# Mutating a minibinder against an FHA domain-containing protein

The target was an FHA domain-containing protein from Acidobacteriota.

Target sequence: MVYCGFCGGRIAADDLFCAHCGQRQPLIGASEPLRAARATAKLVVAGTTELDSSFVLQKESNLIGRTDPNSNIFPEVDLSNFDLETKVSRKHARIWRKGETFLIEDLGSVNGTVVLGRDNDTVRLAPHQPRVLENGDKLRLGETMLHFLIG

Starting minibinder: NRQIDRLIRRIRELVRIAERLAAQPNPDVRLIRRILGIVHRIIRRIQQQLQQEEEEDGDGDADSPDKRERRRIRRQLRRLIRRRTRILYRLWMQ

The predicted pose of the binder on its target:
Amino acid sequence: MVYCGFCGGRIAADDLFCAHCGQRQPLIGASEPLRAARATAKLVVAGTTELDSSFVLQKESNLIGRTDPNSNIFPEVDLSNFDLETKVSRKHARIWRKGETFLIEDLGSVNGTVVLGRDNDTVRLAPHQPRVLENGDKLRLGETMLHFLIG
Amino acid sequence: NRQIDRLIRRIRELVRIAERLAAQPNPDVRLIRRILGIVHRIIRRIQQQLQQEEEEDGDGDADSPDKRERRRIRRQLRRLIRRRTRILYRLWMQ
């Protein structure tokens, strides 16, 4: 048994709600929350301290590019604020999850997509050719530089 | 435009500082990134102001003094953006 963090009442460890105050209880019996949830990934834009420079990849497939409302294009990762010379295509690349693996694909971008691995192995992506992404890989879309991070 | 000239001078100074720091052995990457972030914010501010002035200036005279001045400013910004990008690329490669 445990105690409610809100009112101090004694409750069972597996109670979803406190019988004394009605407050929803955290999952006390969970052994490891990250094992119950799939790993999260994010892209972090280099060279800026803006609050919006980090993008959590929340969908199974995430479009990376510049927003264009006139063409009804709204990427999950919108680089418009960071693409100072308009070198990122509206539909530039996408990252999608396949099981525990993340893949990236260039979507025929004008200025290309480069992946730099942790050992400085640089690969310019052929359009529409998927490549596995690893934690810590670096990306350059046009002239916008990003870090791919898992965890 | 006098505000823009002051902002361009500030960017130029910050980029010069970042270049000097990046050229040192064992550069202070956190400080350099902070400086380049400030530069990014100022560049964005200037770009937004220029875009607003172009929308307000809607006549068709491409050779007006105001349009020539905005083109001059954009050329200066482009050079500074490229200097910033070179520093970022060096840090990003490390």

All structures here were computed, and every statement about binding rests on a prediction of interface quality, not on a measurement.

## Round 1: L88A

The mutation L88A, in the binder's third helix, left predicted binding about the same. Leucine had rested against target G47 and M145, which alanine only grazed, so the full leucine side chain appeared dispensable. The starting sequence remained the working design.

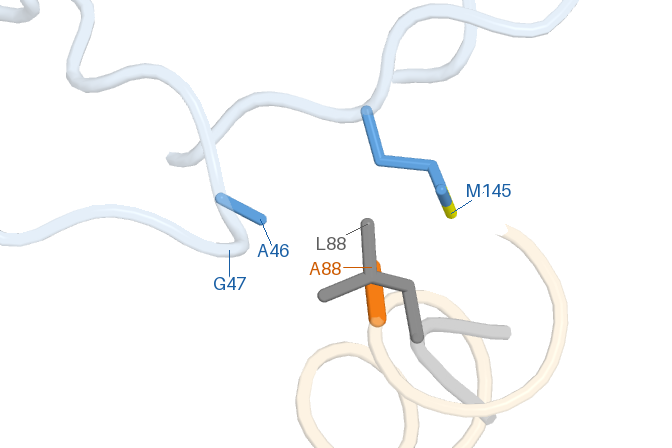
Binder mutation L88A beside target A46, G47 and M145, with the old side chain in gray, the new one in orange and target residues in blue. In every panel, a dashed line is a polar contact in that particular model; some don't hold up in repeat predictions, and the text doesn't count them.

## Round 2: M93G

M93G, near the binder's C-terminus, was predicted to impair binding and was dropped. Methionine had packed against target L116, whereas glycine merely brushed L116, N120 and K138. Binder W92 also lost its hydrogen bond to the backbone of target L146. Glycine may have both removed a nonpolar contact and loosened the end of the helix.

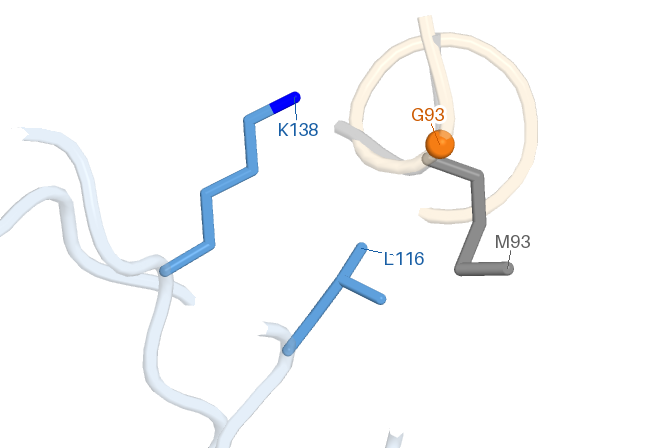
Binder mutation M93G with target L116 and K138.

## Round 3: W92F

With W92F the binder was less likely to bind, by the model, so tryptophan stayed. It had lain against target L116, K138, L139, R140 and M145 and donated a hydrogen bond to the L146 backbone. Phenylalanine kept the main-chain bond to K138 and reached A46 and H147, but gave up L116, L139 and R140. Its smaller ring, lacking the indole NH, could not make the L146 bond and probably fitted this strand surface less well.

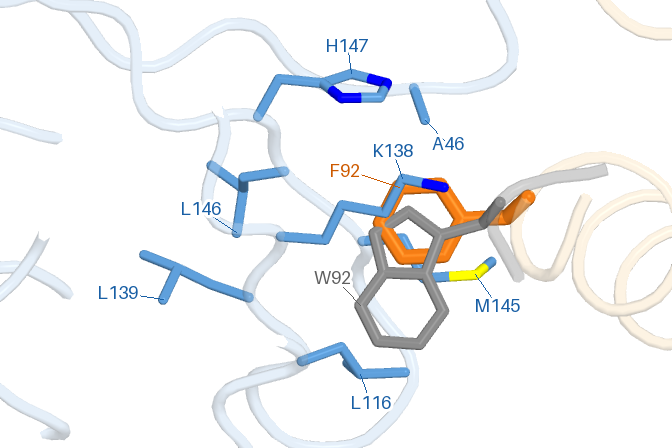
Binder mutation W92F among target A46, L116, K138, L139, M145, L146 and H147.

## Round 4: L88F

L88F was computed to be strongly unfavorable and was discarded. Where leucine had met target G47 and M145, the mutant yielded no reliable bound structure. A rigid ring may have been too bulky here, although no contacts could confirm this.

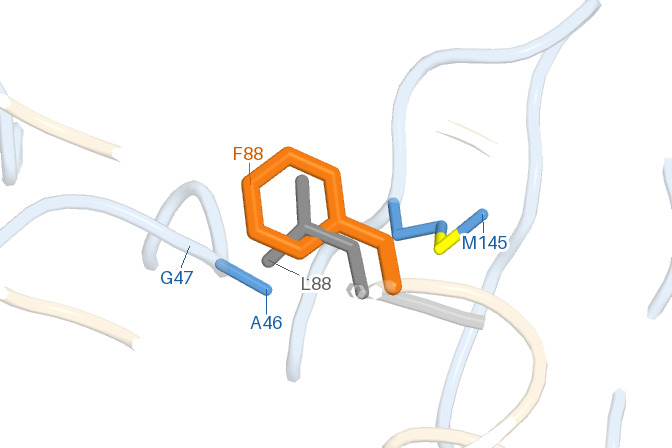
Binder mutation L88F with target A46, G47 and M145.

## Round 5: L88Q

Predicted binding hardly moved with L88Q, which was not kept. Glutamine exchanged leucine's packing on target G47 and M145 for a hydrogen bond to the A46 backbone. The site evidently tolerated a flexible polar group, perhaps because the exposed main chain offered it a partner.

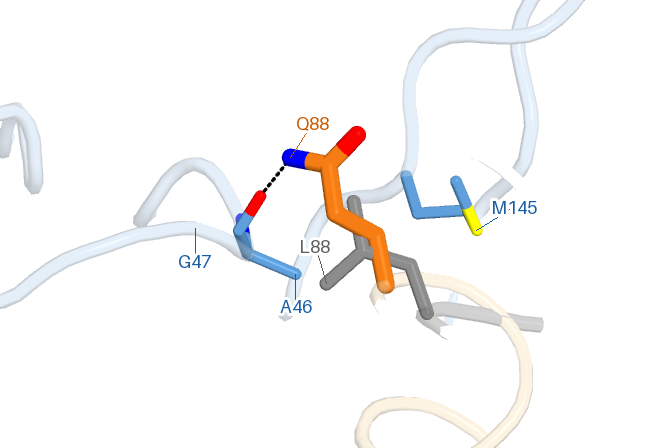
Binder mutation L88Q near target A46, G47 and M145.

## Round 6: R78Y

R78Y, in the third helix, was computed to be neutral and was set aside. Arginine and tyrosine each made only glancing contact with target E85, suggesting that the positive charge had contributed little.

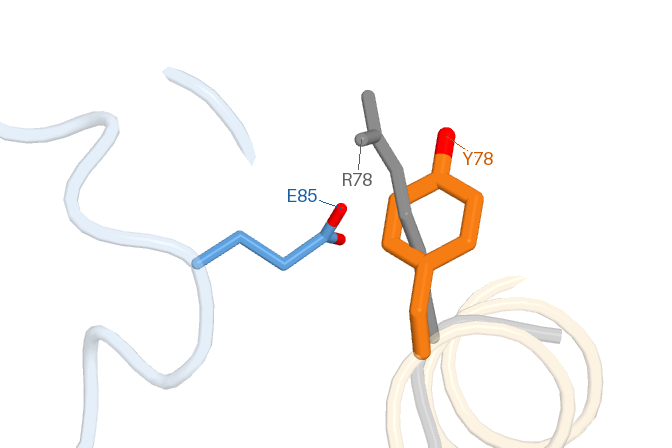
Binder mutation R78Y next to target E85.

## Round 7: I81W

I81W made no clear difference to predicted binding and was not adopted. Isoleucine, in the third helix, had packed on target L84 and E85, while tryptophan covered F82 and L84. Binder H40, I43 and R44 lost their packing on target L84, though binder Q47 gained it. Binder G37 also formed a main-chain hydrogen bond with target G47, and binder L88 reached target A46. The large ring seemed to redistribute contacts without a net gain.

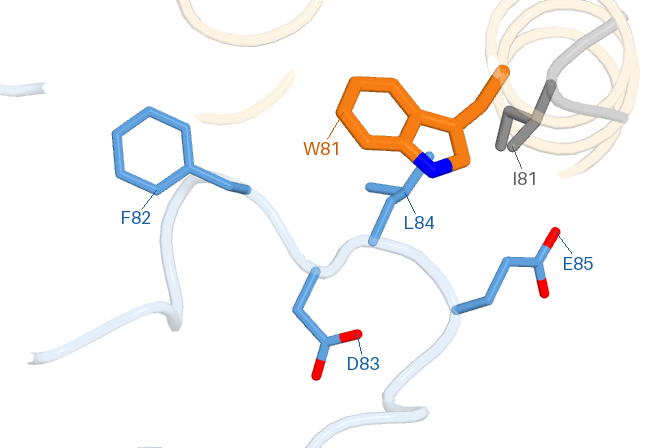
Binder mutation I81W beside target F82, D83, L84 and E85.

## Round 8: H40N

Predicted binding was weaker with H40N, in the second helix, and the mutation was dropped. Asparagine preserved histidine's hydrogen bond to the backbone of target N81 but lost its packing on T48 and L84. Binder R84 picked up contact with target L84, apparently without compensating. Nonpolar contact therefore seemed to matter at this position.

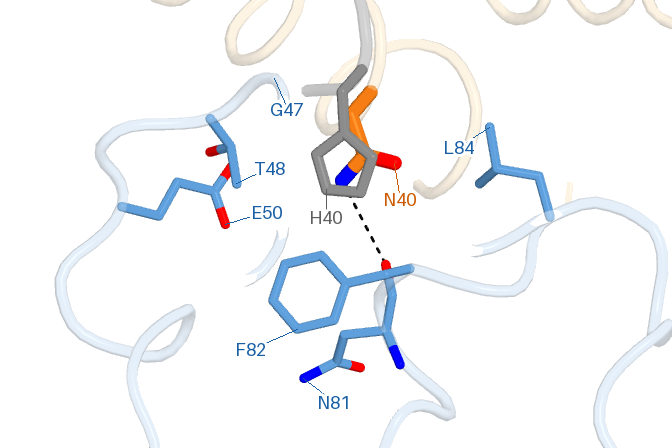
Binder mutation H40N with target G47, T48, E50, N81, F82 and L84.

## Round 9: R33N

R33N, in the second helix, was predicted to improve binding and entered the working design. Arginine had only skimmed target H147, and asparagine only skimmed G47, so the contacts did not explain the gain.

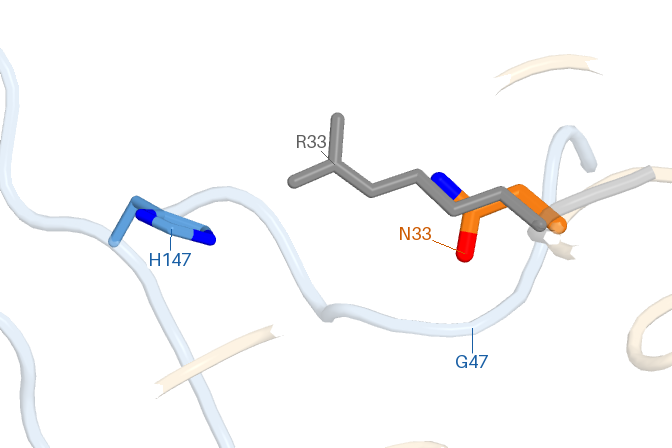
Binder mutation R33N near target G47 and H147.

## Round 10: L36F

L36F left the design about as likely to bind, by the model, and was not retained. Both side chains sat at the fringe of target G47, so the ring found nothing more to cover. Binder R44 lost its hydrogen bond to the target N81 backbone at no evident cost.

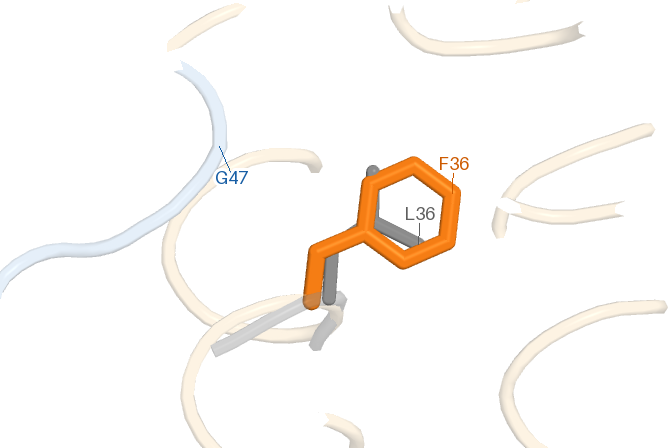
Binder mutation L36F beside target G47.

## Round 11: H40L

H40L was predicted to boost binding and joined R33N in the working design. Histidine had by now been packing on target F82 and L84 while bonding to the N81 backbone. Leucine kept the packing without the bond. Binder N33 and L36 settled against target G47, with N33 bonding to its backbone, although binder W92 lost its bond to target L146 and binder M93 left target L116. Taken with H40N, this suggested that the greasy F82–L84 patch rewarded a hydrophobic partner more than a hydrogen bond.

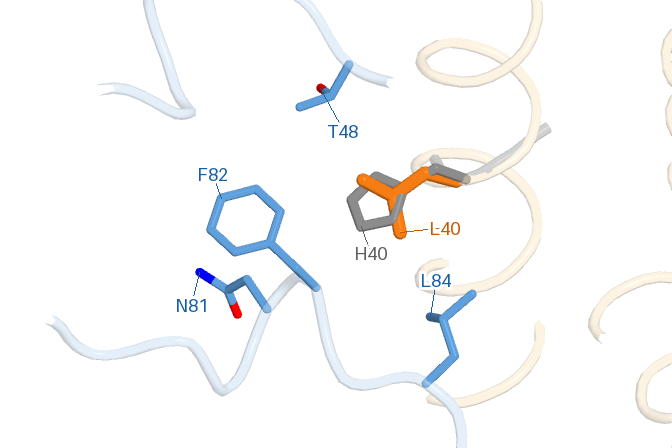
Binder mutation H40L with target T48, N81, F82 and L84.

## Round 12: L88R

L88R was predicted to diminish binding sharply and was discarded. Leucine had been touching target A46, G47 and M145, but arginine kept only M145. Binder N33, L36 and G37 all lost interactions with target G47, and restored contacts at binder W92 and M93 did not compensate. The long, charged side chain probably could not be accommodated without shifting the binder.

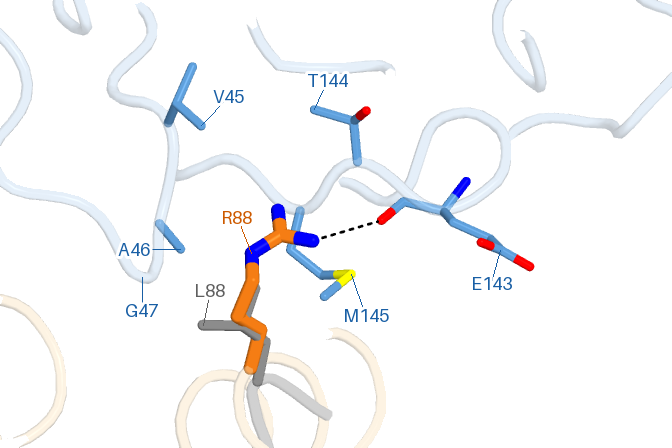
Binder mutation L88R with target V45, A46, G47, E143, T144 and M145, the old binder superimposed on the new pose.

## Round 13: I43F

I43F, in the second helix, was computed to be unfavorable, and isoleucine stayed. Either residue packed on target L84, but with phenylalanine binder R44 lost its contact with that leucine and binder Q47 lost its hydrogen bond to the leucine's backbone. The ring may have crowded its neighbors away.

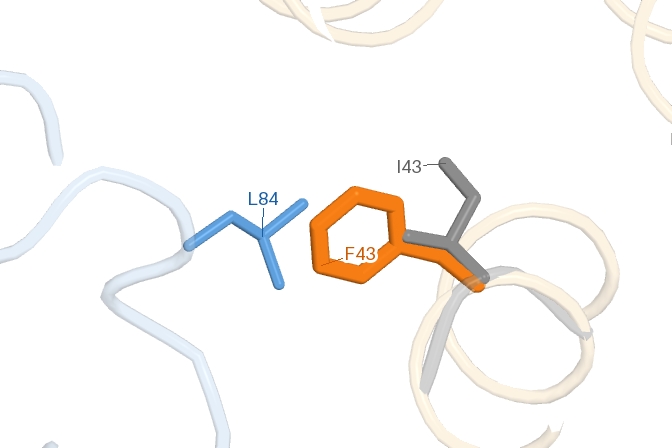
Binder mutation I43F against target L84, the old binder overlaid on the new pose.

## Round 14: L88V

Predicted binding was stronger with L88V, which was carried into the working design. Valine touched target A46, G47 and M145, as leucine had. Binder W92, however, gained target A46 and H147 and recovered its bond to the L146 backbone. Binder N33 and G37 lost their hydrogen bonds to target G47, and binder Y89 left target R140. Valine plausibly let the tryptophan seat more closely while preserving packing that alanine had been too small to supply.

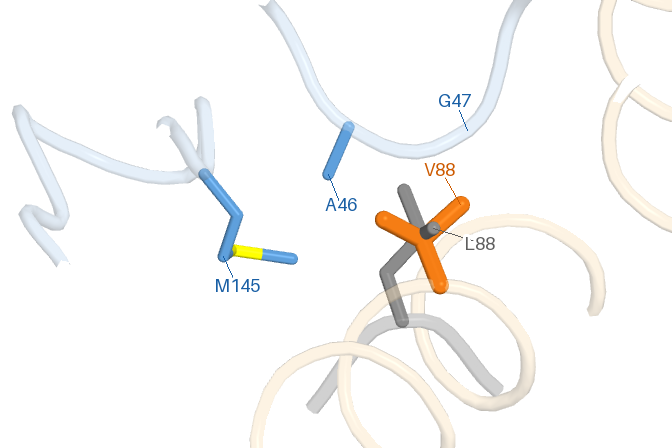
Binder mutation L88V with target A46, G47 and M145.

## Round 15: R41T

R41T, in the second helix, had little effect on predicted binding and was not kept. Arginine had packed against target E50 and formed a salt bridge with it, whereas threonine scarcely reached it. The ion pair apparently added little, as is common where water competes for the charges.

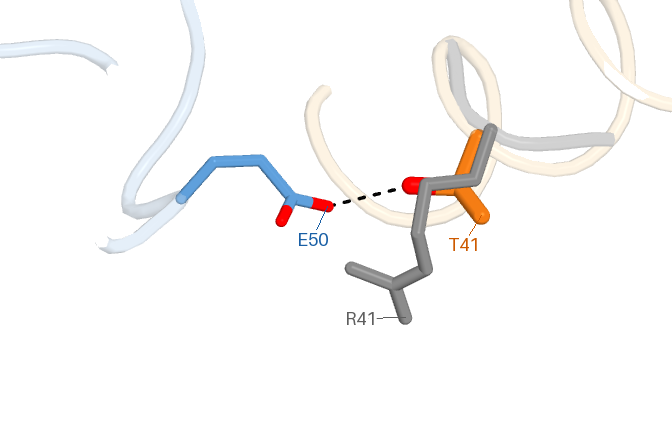
Binder mutation R41T near target E50.

## Round 16: V88Y

V88Y made the design far less likely to bind, by the model, so valine remained. Tyrosine still touched target G47 and M145 but lost A46. Binder W92 also lost target A46 and its bond to L146, and binder M93 lost its main-chain bond to target K138. As with phenylalanine and arginine, excess size was the likely cause, here apparently unseating the end of the helix.

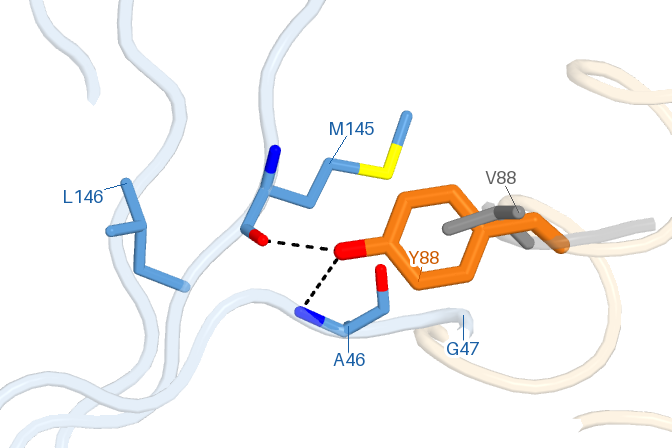
Binder mutation V88Y with target A46, G47, M145 and L146.

## Round 17: R78H

Predicted binding was essentially unchanged by R78H, which was set aside. Histidine formed a hydrogen bond with target E85, which arginine had only grazed, and binder R82 gained a salt bridge to target E143. These added polar contacts may have been too peripheral to matter.

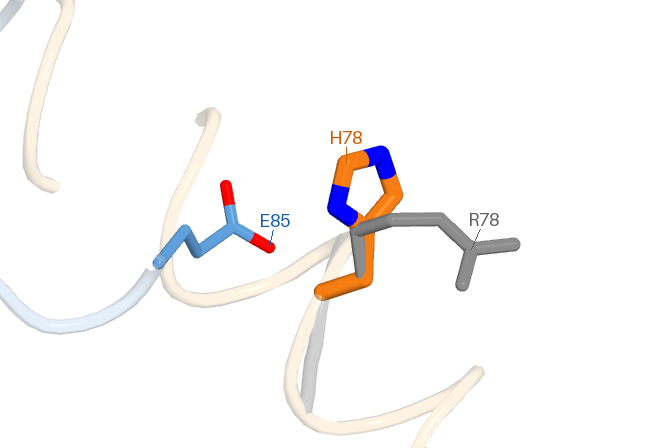
Binder mutation R78H next to target E85.

## Round 18: R41L

R41L was computed to be neutral, and arginine was retained. Leucine gave up the salt bridge to target E50 and made no lasting contact with the target. Like threonine, it indicated that this charge pair was dispensable.

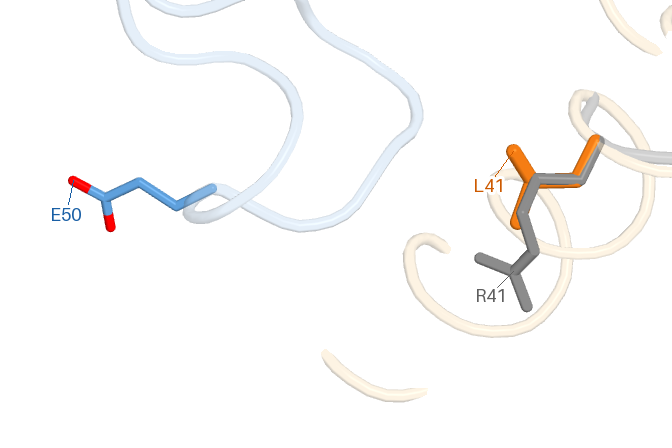
Binder mutation R41L near target E50.

## The resulting design and the target's preferences

The best design combined R33N, H40L and L88V. Its predicted binding was much stronger than that of the starting sequence, and its interface was modelled with confidence.

Final sequence: NRQIDRLIRRIRELVRIAERLAAQPNPDVRLINRILGIVLRIIRRIQQQLQQEEEEDGDGDADSPDKRERRRIRRQLRRLIRRRTRIVYRLWMQ

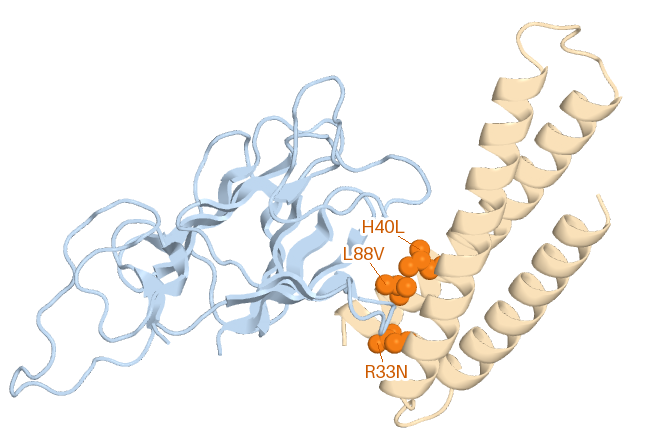
The final complex, with the target in pale blue, the binder in pale orange and side chains that differ from the start as orange spheres.

The predictions favored a close, largely nonpolar fit to two regions of the target. On the strands bearing L116, K138–R140 and M145–H147, they favored tryptophan at binder position 92, supplying a broad ring and a hydrogen bond, and methionine over glycine at 93. Binder position 88, facing target A46, G47 and M145, did best with compact valine. Alanine and glutamine were tolerated there, while phenylalanine, tyrosine and arginine were the substitutions most to be avoided.

At the target's F82–L84 loop, the predictions favored leucine at binder position 40 over histidine or asparagine, and isoleucine over phenylalanine at 43. Binder R44, Q47 and I81 completed the contacts around this loop. Asparagine was preferred to arginine at binder position 33, for reasons that remained unclear. Larger rings at binder positions 36 and 81 brought no predicted benefit, and polar contacts from 41 and 78 to target E50 and E85 mattered little.